# Shaping a minibinder against a phytoplasma exonuclease

The target, a lambda-exonuclease family protein from Milkweed yellows phytoplasma, or possibly one domain of it: FKKVFGSDFITNEAVEHGKKTEPKARNFYCFCHGLKYVPVVFTRGLMSASLDGYNEETKTLLEIKCPLNPDGPSWQEFFKTQTIPPFYWAQIQCQLYCSGLEKGYFFVFVNDKLFRNQEVVLDKSFIAKMIIEAEAFQQELEKSRQMVDLARLTENKKNQHQ

The starting design, an 82-residue minibinder: MLSKELQEKLDKLMKEFSSLYDKFVKNYDSYSKKELQKIYDEAKKKLDQIFEIVLNNEVDPKKTKKNGLFYENLLQMEEMLK

Predicted structure:
């Protein structure tokens, strides 16, 4: 992931800034839209997603990003084009699936003079592919676990003959 | 949540912003650009103070569903001044 995003990779300072700023960004978003969003975690099957905000009345979710370095090339591209970076778009698709929602918002907040709000709609084709890939991965993990279990049983039989 | 004093301040700022915006729009055709600029500058100061409170406090958003219009109204005034 770091090589895919290049100069915009996450640092400890960026994580701490996001944690400190996210509640402020949520307050700002809620005020501006007259809606209450609360953080929540959803689990569905093998997947789990933390939502930065959930609003039950509108059936929408909120994903908040608070860039430490808004001048970085990927953030500047987003501010210019309004195209959600694919990694974050995929994260939001997972959130929509886990929560059973069809719509959410990607909210990027630097301050009250620089922010962007983008709607994200559930992509059923992406979700279908994501589920197939997750099930295939689970099957490979189960095969690997069975191979380890068989090796342990063989080792236990050797120890019993001693 | 907000203290009573901060909530009263927020309510006052919101009313003042709305009054300035209404004055701007109502008098757009009769006021000079200089007069309109003064109204805009004061409205912007009110909105900055509103957002300072909102960023640092949890505010009940359901008390007004027109909160988002403040930012849009400021942008409208900016465009009308061009």
């Amino acid at each position: 992931f770091k090589k895919v995003f290049g100069s915009d990779f996450i640092t400890n300072e960026a994580v701490e800034h996001g944690k400190k700023t996210e509640p402020k960004a949520r307050n700002f978003y809620c005020f501006c839209h007259g809606l209450k969003y609360v953080p929540v975690v959803f689990t569905r099957g093998l997947m789990s997603a933390s939502l930065d905000g959930y609003n039950e009345e509108t059936k929408t979710l909120l994903e908040i990003k608070c860039p430490l370095n808004p001048d970085g090339p990927s953030w500047q591209e987003f501010f210019k084009t309004q195209t959600i970076p694919p990694f974050y778009w995929a994260q939001i698709q997972c959130q929509l699936y886990c929560s059973g929602l069809e719509k959410g918002y990607f909210f990027v907040f630097v301050n009250d003079k620089l922010f962007r709000n983008q709607e994200v709609v559930l992509d059923k084709s992406f979700i279908a592919k994501m589920i197939i890939e997750a099930e295939a991965f689970q099957q490979e993990l189960e095969k690997s676990r069975q191979m380890v279990d068989l090796a342990r049983l063989t080792e236990n039989k050797k120890n019993q003959h001693q | 949540m907000l203290s009573k004093e901060l909530q009263e301040k927020l309510d006052k700022l919101m009313k003042e912003f709305s009054s300035l915006y209404d004055k701007f729009v109502k008098n757009y055709d009769s006021y000079s650009k200089k007069e309109l600029q003064k109204i805009y500058d004061e409205a912007k100061k009110k909105l900055d103070q509103i957002f300072e409170i909102v960023l640092n406090n949890e505010v009940d958003p359901k008390k007004t569903k027109k909160n988002g219009l403040f930012y849009e109204n400021l942008l409208q005034m900016e465009e009308m001044l061009k």

The target's site centres on a helix bearing Lys24, Asn27, Phe28, Cys30, Phe31, Cys32 and His33, followed by a loop of Gly34, Leu35 and Lys36. Alongside lie the strand residues Phe109 and Phe115 and a charged loop pair, Asp112 and Lys113.

All structures and binding effects here come from computation, not laboratory tests. Each step makes substitutions in the best binder so far, called the parent, and is compared with it.

## Helix 3 and the charged edge

Step 1 checks Tyr21→Phe + Tyr31→Leu + Thr64→Ile in silico, and it looks like a major downgrade. Neither binder tyrosine has a steady target contact in the parent, and Thr64 only grazes target Gly34. The variant cannot be placed on the target with confidence, so no contacts explain the result. The starting design remains the parent.

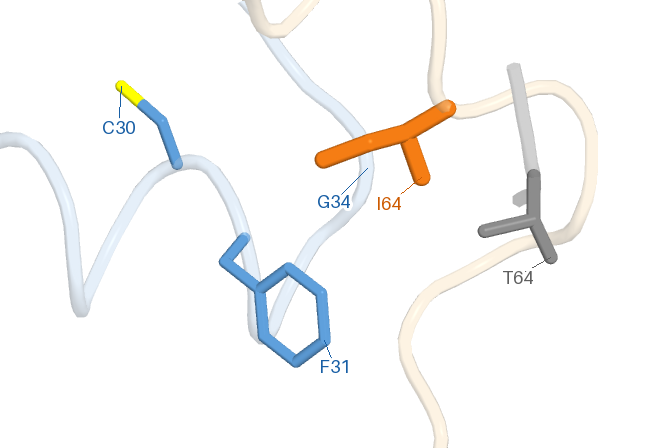
Thr64→Ile near target Cys30, Phe31 and Gly34, with the old side chain gray, the new one orange and target residues blue. Here and below, any dashes link polar atoms that lie close in one sampled model; the text follows the consensus of the predictions, so the two can differ.

With Lys44→Asp + Lys65→Gln in step 2, predicted affinity increases. Lys44, on binder helix 2, puts a positive charge close to target Lys113, whereas Asp44 forms a salt bridge with it. Gln65, on helix 3, merely brushes target Gly34. Turning repulsion into attraction is the likelier explanation, although the substitutions are not separated. Both carry forward.

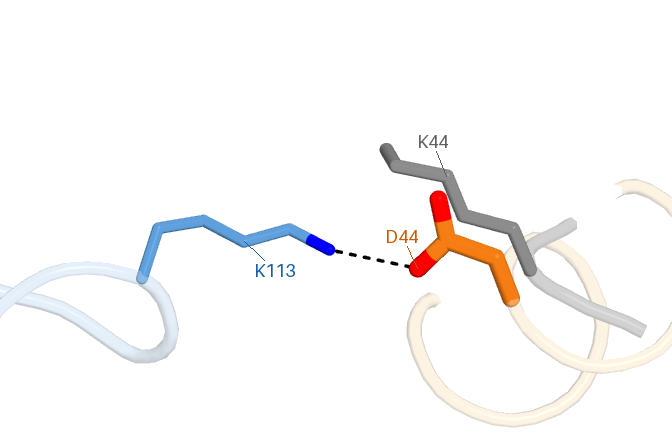
Lys44→Asp beside target Lys113.

Step 3 sets Asp44→Lys + Phe51→Leu + Pro61→Ala + Tyr71→Arg against the parent, and predicted binding is weaker. Target Lys113 loses its salt bridges to binder residues 44 and 48. The smaller Leu51 no longer reaches target Cys32, and Ala61 lets go of target Lys36, while Arg71 rests on target Phe115 as tyrosine does. Any of the losses could contribute, and the parent stays.

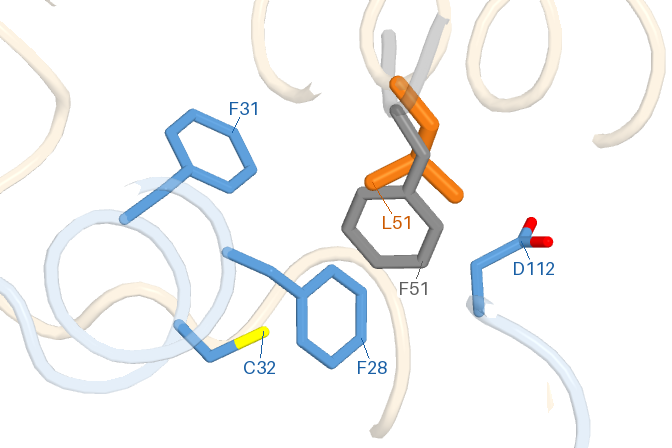
Phe51→Leu among target Phe28, Phe31, Cys32 and Asp112.

The Asp44→Lys + Glu58→Pro variant of step 4 engages the target less strongly in the model. Like charges again meet at target Lys113, while binder loop residue 58 only skims target Asn27 in either form. This supports an acid at position 44, though proline could carry its own cost. Neither substitution is kept.

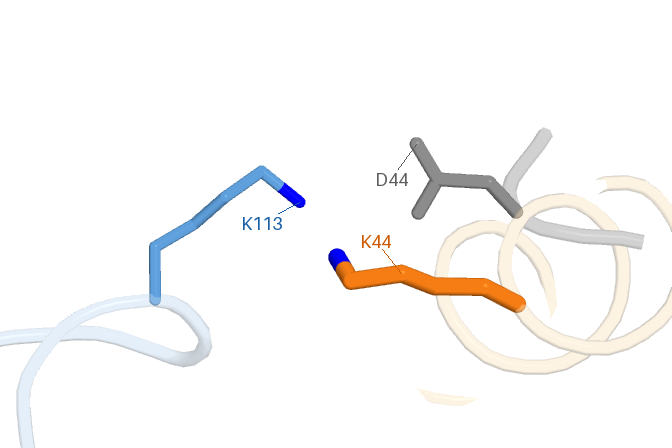
Asp44→Lys next to target Lys113.

## The aromatic patch

Step 5 compares Phe51→Tyr + Leu55→Met with the parent, and binding is predicted to be worse. Binder Phe51, on helix 2, lies against target Phe28, Phe31, Cys32 and Asp112, but Tyr51 retains only Phe28 and Asp112. Met55 keeps target Lys24 and Phe109 and loses Phe28. Thinner coverage of these hydrophobic rings plausibly explains the drop, and the parent is unchanged.

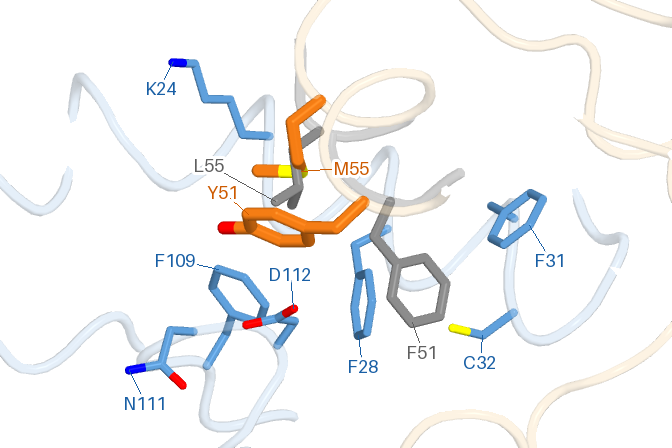
Phe51→Tyr + Leu55→Met amid target Lys24, Phe28, Phe31, Cys32, Phe109 and Asp112.

Given Phe51→Tyr + Leu55→Met + Tyr71→Arg in step 6, the binder is expected to bind more strongly. Tyr51 now reaches target Phe31, and Met55 lies on target Phe28 and Phe109 and makes a backbone hydrogen bond to target Asn27. Only Arg71, on helix 4, differs from step 5, so it makes the difference in this background. Its partner is still target Phe115, where a cation–π interaction is possible, but it may also help its neighbours settle. All three carry forward.

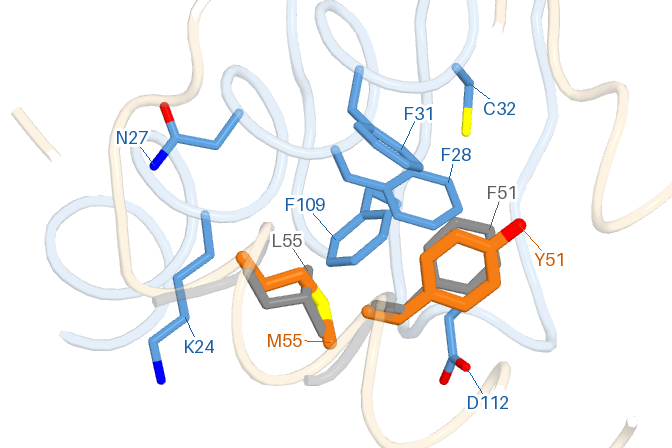
Phe51→Tyr + Leu55→Met with target Lys24, Asn27, Phe28, Phe31, Cys32, Phe109 and Asp112.

## Around the rim

Checked in silico, Asp48→Ser + Thr64→Gly in step 7 looks like an upgrade. Binder Asp48 bridges to target Lys113 but also sits near the like-charged target Asp112, and serine gives up both interactions. Gly64 largely withdraws from target Phe31, while binder Tyr51 gains target Cys32. Less repulsion or less crowding may outweigh the lost salt bridge. This becomes the parent.

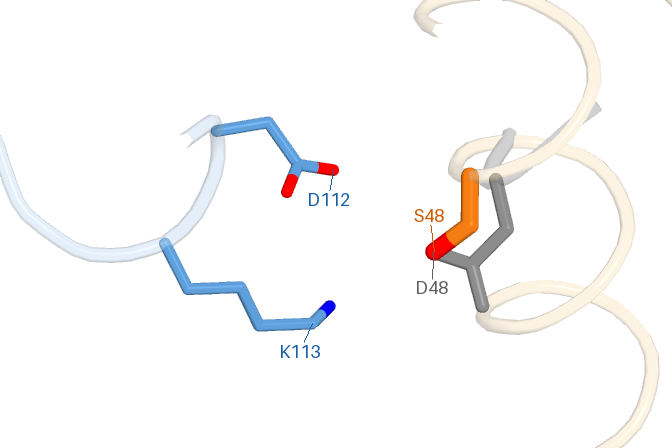
Asp48→Ser beside target Asp112 and Lys113.

With Asn56→Phe + Gly68→Arg in step 8, predicted affinity falls sharply. Phe56, at the end of helix 2, leans on target Lys24 where asparagine makes a hydrogen bond. Arg68 hardly meets target Cys32 and removes a glycine that the binder loop may need for its shape. A new salt bridge from binder Glu58 to target Lys36 does not compensate, and the variant is dropped.

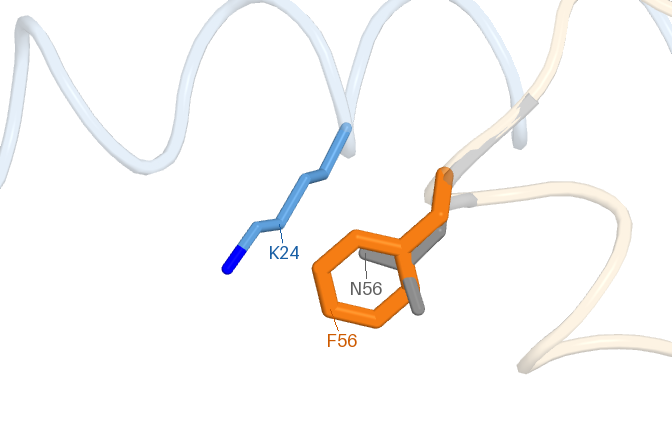
Asn56→Phe at target Lys24.

Step 9 pits Ile50→Ser + Glu58→Gln + Gly68→Thr against the parent, and modelled binding comes out weaker. Ile50, on helix 2, covers target Phe31, which the small, polar serine fails to do. Gln58 changes little. Thr68 adds a hydrogen bond to the backbone of target Cys32 and binder Asn67 moves onto Phe31, but losing the isoleucine or the glycine may cost more. The parent stays.

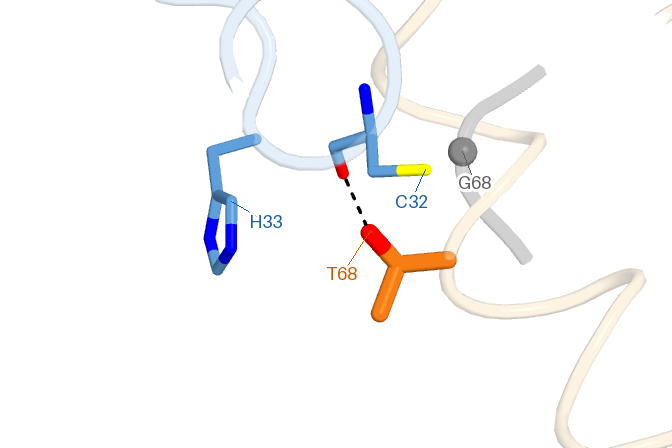
Gly68→Thr near target Cys32 and His33.

## Helices 1 and 4 and the loop after His33

The Leu10→Phe + Ser19→Glu + Leu69→Gly + Leu74→Tyr variant of step 10 engages the target more strongly in the model. Phe10 reaches from helix 1 to target Phe31, which leucine does not, and Tyr74 on helix 4 hydrogen-bonds to target Lys113. Positions 19 and 69 make no steady target contact. Binder Val54 and Gln65 gain hydrogen bonds involving backbone, to target Asn27 and Cys32 respectively, though Met55 leaves target Phe28. No single substitution can take the credit, and all four carry forward.

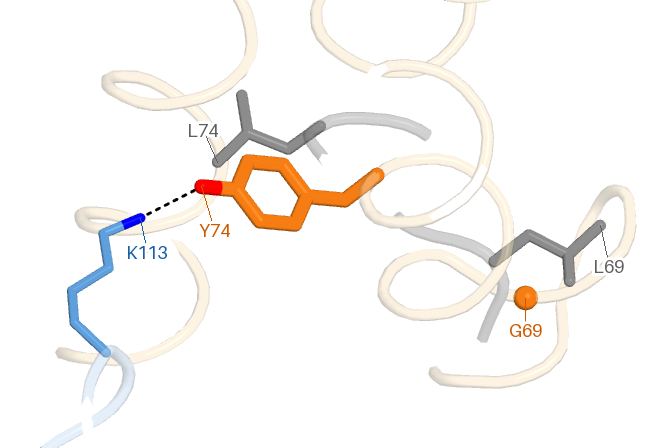
Leu74→Tyr + Leu69→Gly, with target Lys113 drawn.

Step 11 weighs Phe10→Thr + Pro61→Leu against the parent, and predicted binding is far worse. Thr10 loses target Phe31. Pro61, on helix 3, nestles against target Cys30, Gly34, Leu35 and Lys36, whereas leucine shifts to Cys30 and Phe31, abandoning the loop. Binder Met14 and Met55 gain packing, but this apparently cannot replace the aromatic ring and the compact proline. Neither substitution is kept.

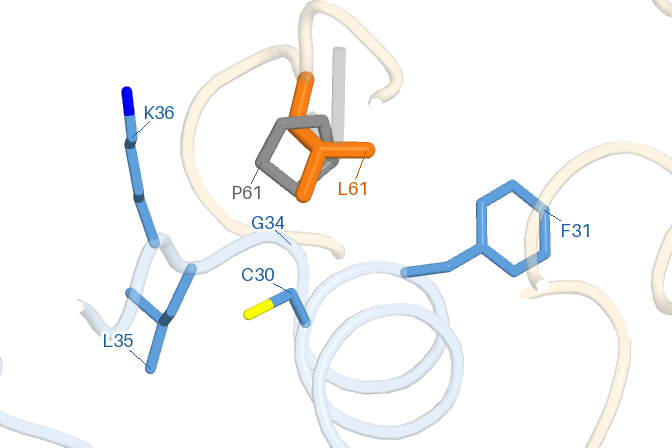
Pro61→Leu by target Cys30, Phe31, Gly34, Leu35 and Lys36.

Carrying Tyr51→Phe + Gly64→Ile + Gln65→Val + Tyr74→Leu in step 12, the binder is expected to bind much less strongly. Phe51 keeps all of tyrosine's partners, but Val65 loses target Cys32 and His33, and Leu74 cannot hydrogen-bond to target Lys113. Ile64 presses onto target Phe31 while binder Phe70 leaves it and Arg71 leaves Cys32, which suggests crowding. The parent stays.

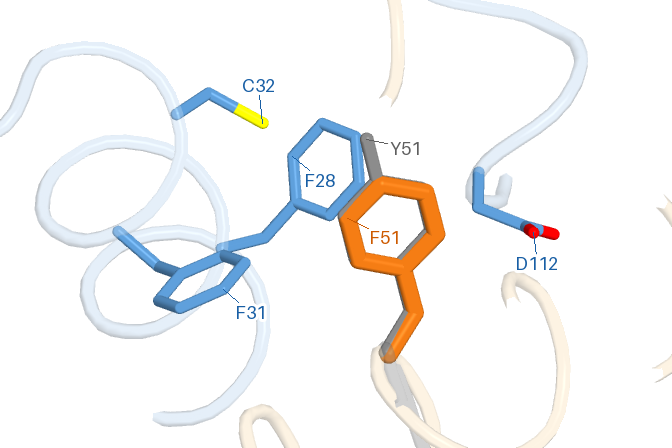
Tyr51→Phe among target Phe28, Phe31, Cys32 and Asp112.

## Polar contacts and their neighbours

Step 13 checks Gln65→Lys + Tyr74→Leu in silico, and it looks like a wash. The hydrogen bonds to target Cys32 and Lys113 both disappear, although Lys65 still lies along target His33. Those bonds seem dispensable, which points to the other changes in step 12, such as bulk at position 64 or lost His33 packing. The parent is retained.

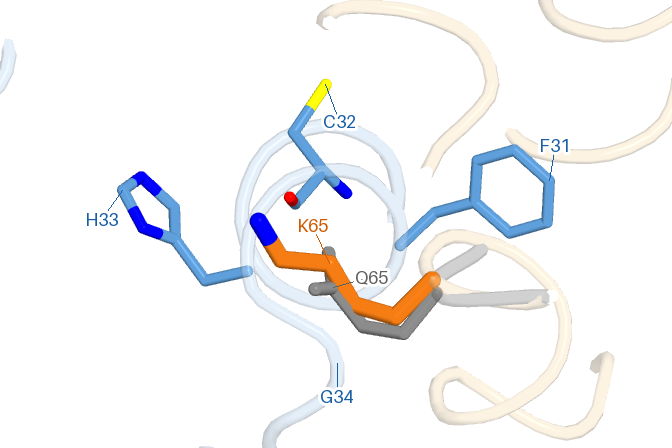
Gln65→Lys near target Phe31, Cys32, His33 and Gly34.

With Asn56→Ser + Lys62→Glu in step 14, predicted affinity stays about level. Ser56 loses the hydrogen bond to target Lys24, binder Met55 regains target Phe28, and residue 62 only grazes target Gly34 with either charge. The drop in step 8 therefore probably owes more to the bulky replacements than to that missing bond. The parent is unchanged.

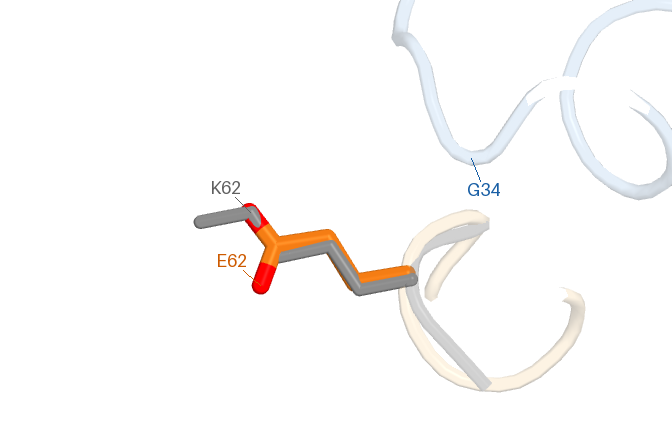
Lys62→Glu beside target Gly34.

Step 15 sets Ile50→Arg + Val54→Ile + Gln65→Ser + Tyr74→Trp against the parent, and predicted binding is much weaker. Arg50 and Ile54 still touch target Phe31, but Ile54 loses target Asn27, and binder Tyr51 comes off Phe31 and Cys32. Ser65 gives up target Cys32 and His33, and Trp74 trades a hydrogen bond for packing on target Lys113. Larger residues may unseat helix 2, despite new hydrogen bonds from binder Ser48 and Arg71. The variant is dropped.

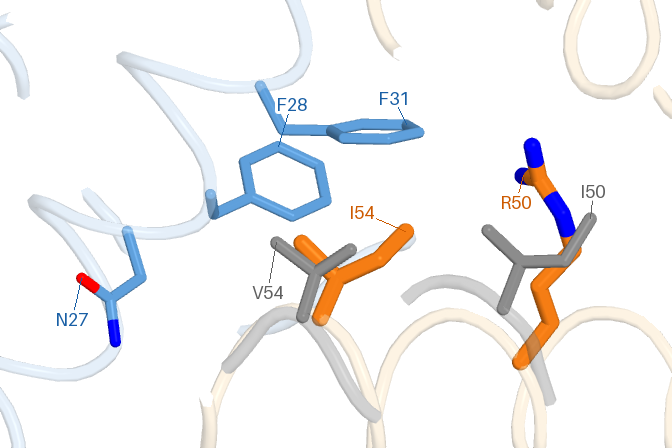
Val54→Ile + Ile50→Arg against target Asn27, Phe28 and Phe31.

The Pro61→Ala + Gln65→Asn + Arg71→Pro variant of step 16 engages the target far less strongly in the model. Ala61 loses target Cys30 and Lys36, and the shorter Asn65 loses the Cys32 hydrogen bond and His33. Pro71 abandons target Cys32 and Phe115 and may distort helix 4. Binder Lys66 picks up Cys32 and His33, but Ile50 leaves target Phe31 and Val54 leaves target Asn27, suggesting a wider shift. The parent stays.

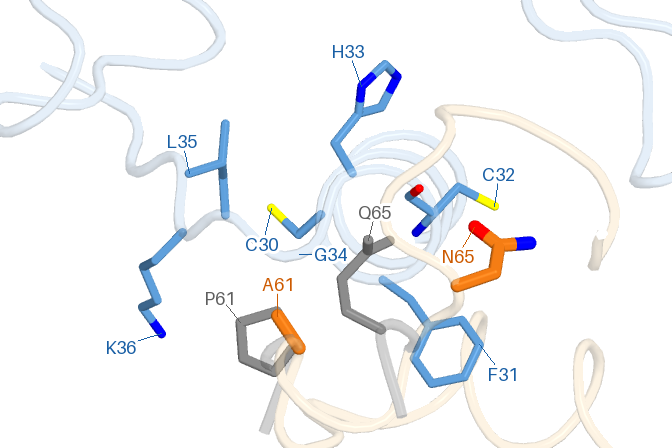
Pro61→Ala + Gln65→Asn along the target stretch from Cys30 to Lys36.

## What the target wants

The best design comes from step 10 and combines the substitutions of steps 2, 6, 7 and 10. It has a confidently modelled interface and is predicted to bind far better than the start.

Its sequence: MLSKELQEKFDKLMKEFSELYDKFVKNYDSYSKKELQKIYDEADKKLSQIYEIVMNNEVDPKKGQKNGGFRENYLQMEEMLK

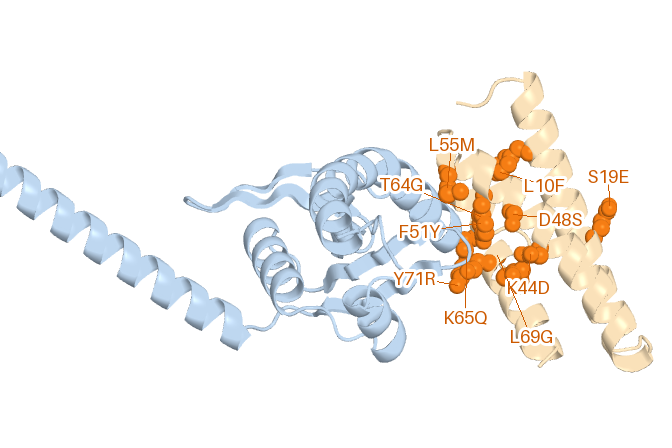
The final complex, with the target pale blue, the binder pale orange and side chains that differ from the start as orange spheres.

The predictions favor hydrophobic cover for target Phe31, supplied by binder Phe10, Ile50, Tyr51, Val54 and Phe70. Position 51 suits an aromatic ring that also spans target Phe28 and Cys32. Tyr51 and Met55, which rests on target Lys24 and Phe109, are favored when accompanied by Arg71 on target Phe115. Binder Pro61 fits the target's Gly34–Lys36 loop, and residues 54, 55 and 57 hold target Asn27 through backbone hydrogen bonds.

At the charged edge, the predictions favor an acid at binder position 44, facing target Lys113, and a small neutral residue at 48, near target Asp112. A long side chain at 65 that reaches target His33 appears useful, while the side-chain hydrogen bonds from 56, 65 and 74 seem optional.

The predictions argue against lysine at binder position 44, bulk at 56 or 64, polar residues at 10 or 50, proline at 71, and replacing Pro61 or Gly68. Each of these warnings is an inference from substitutions made in groups.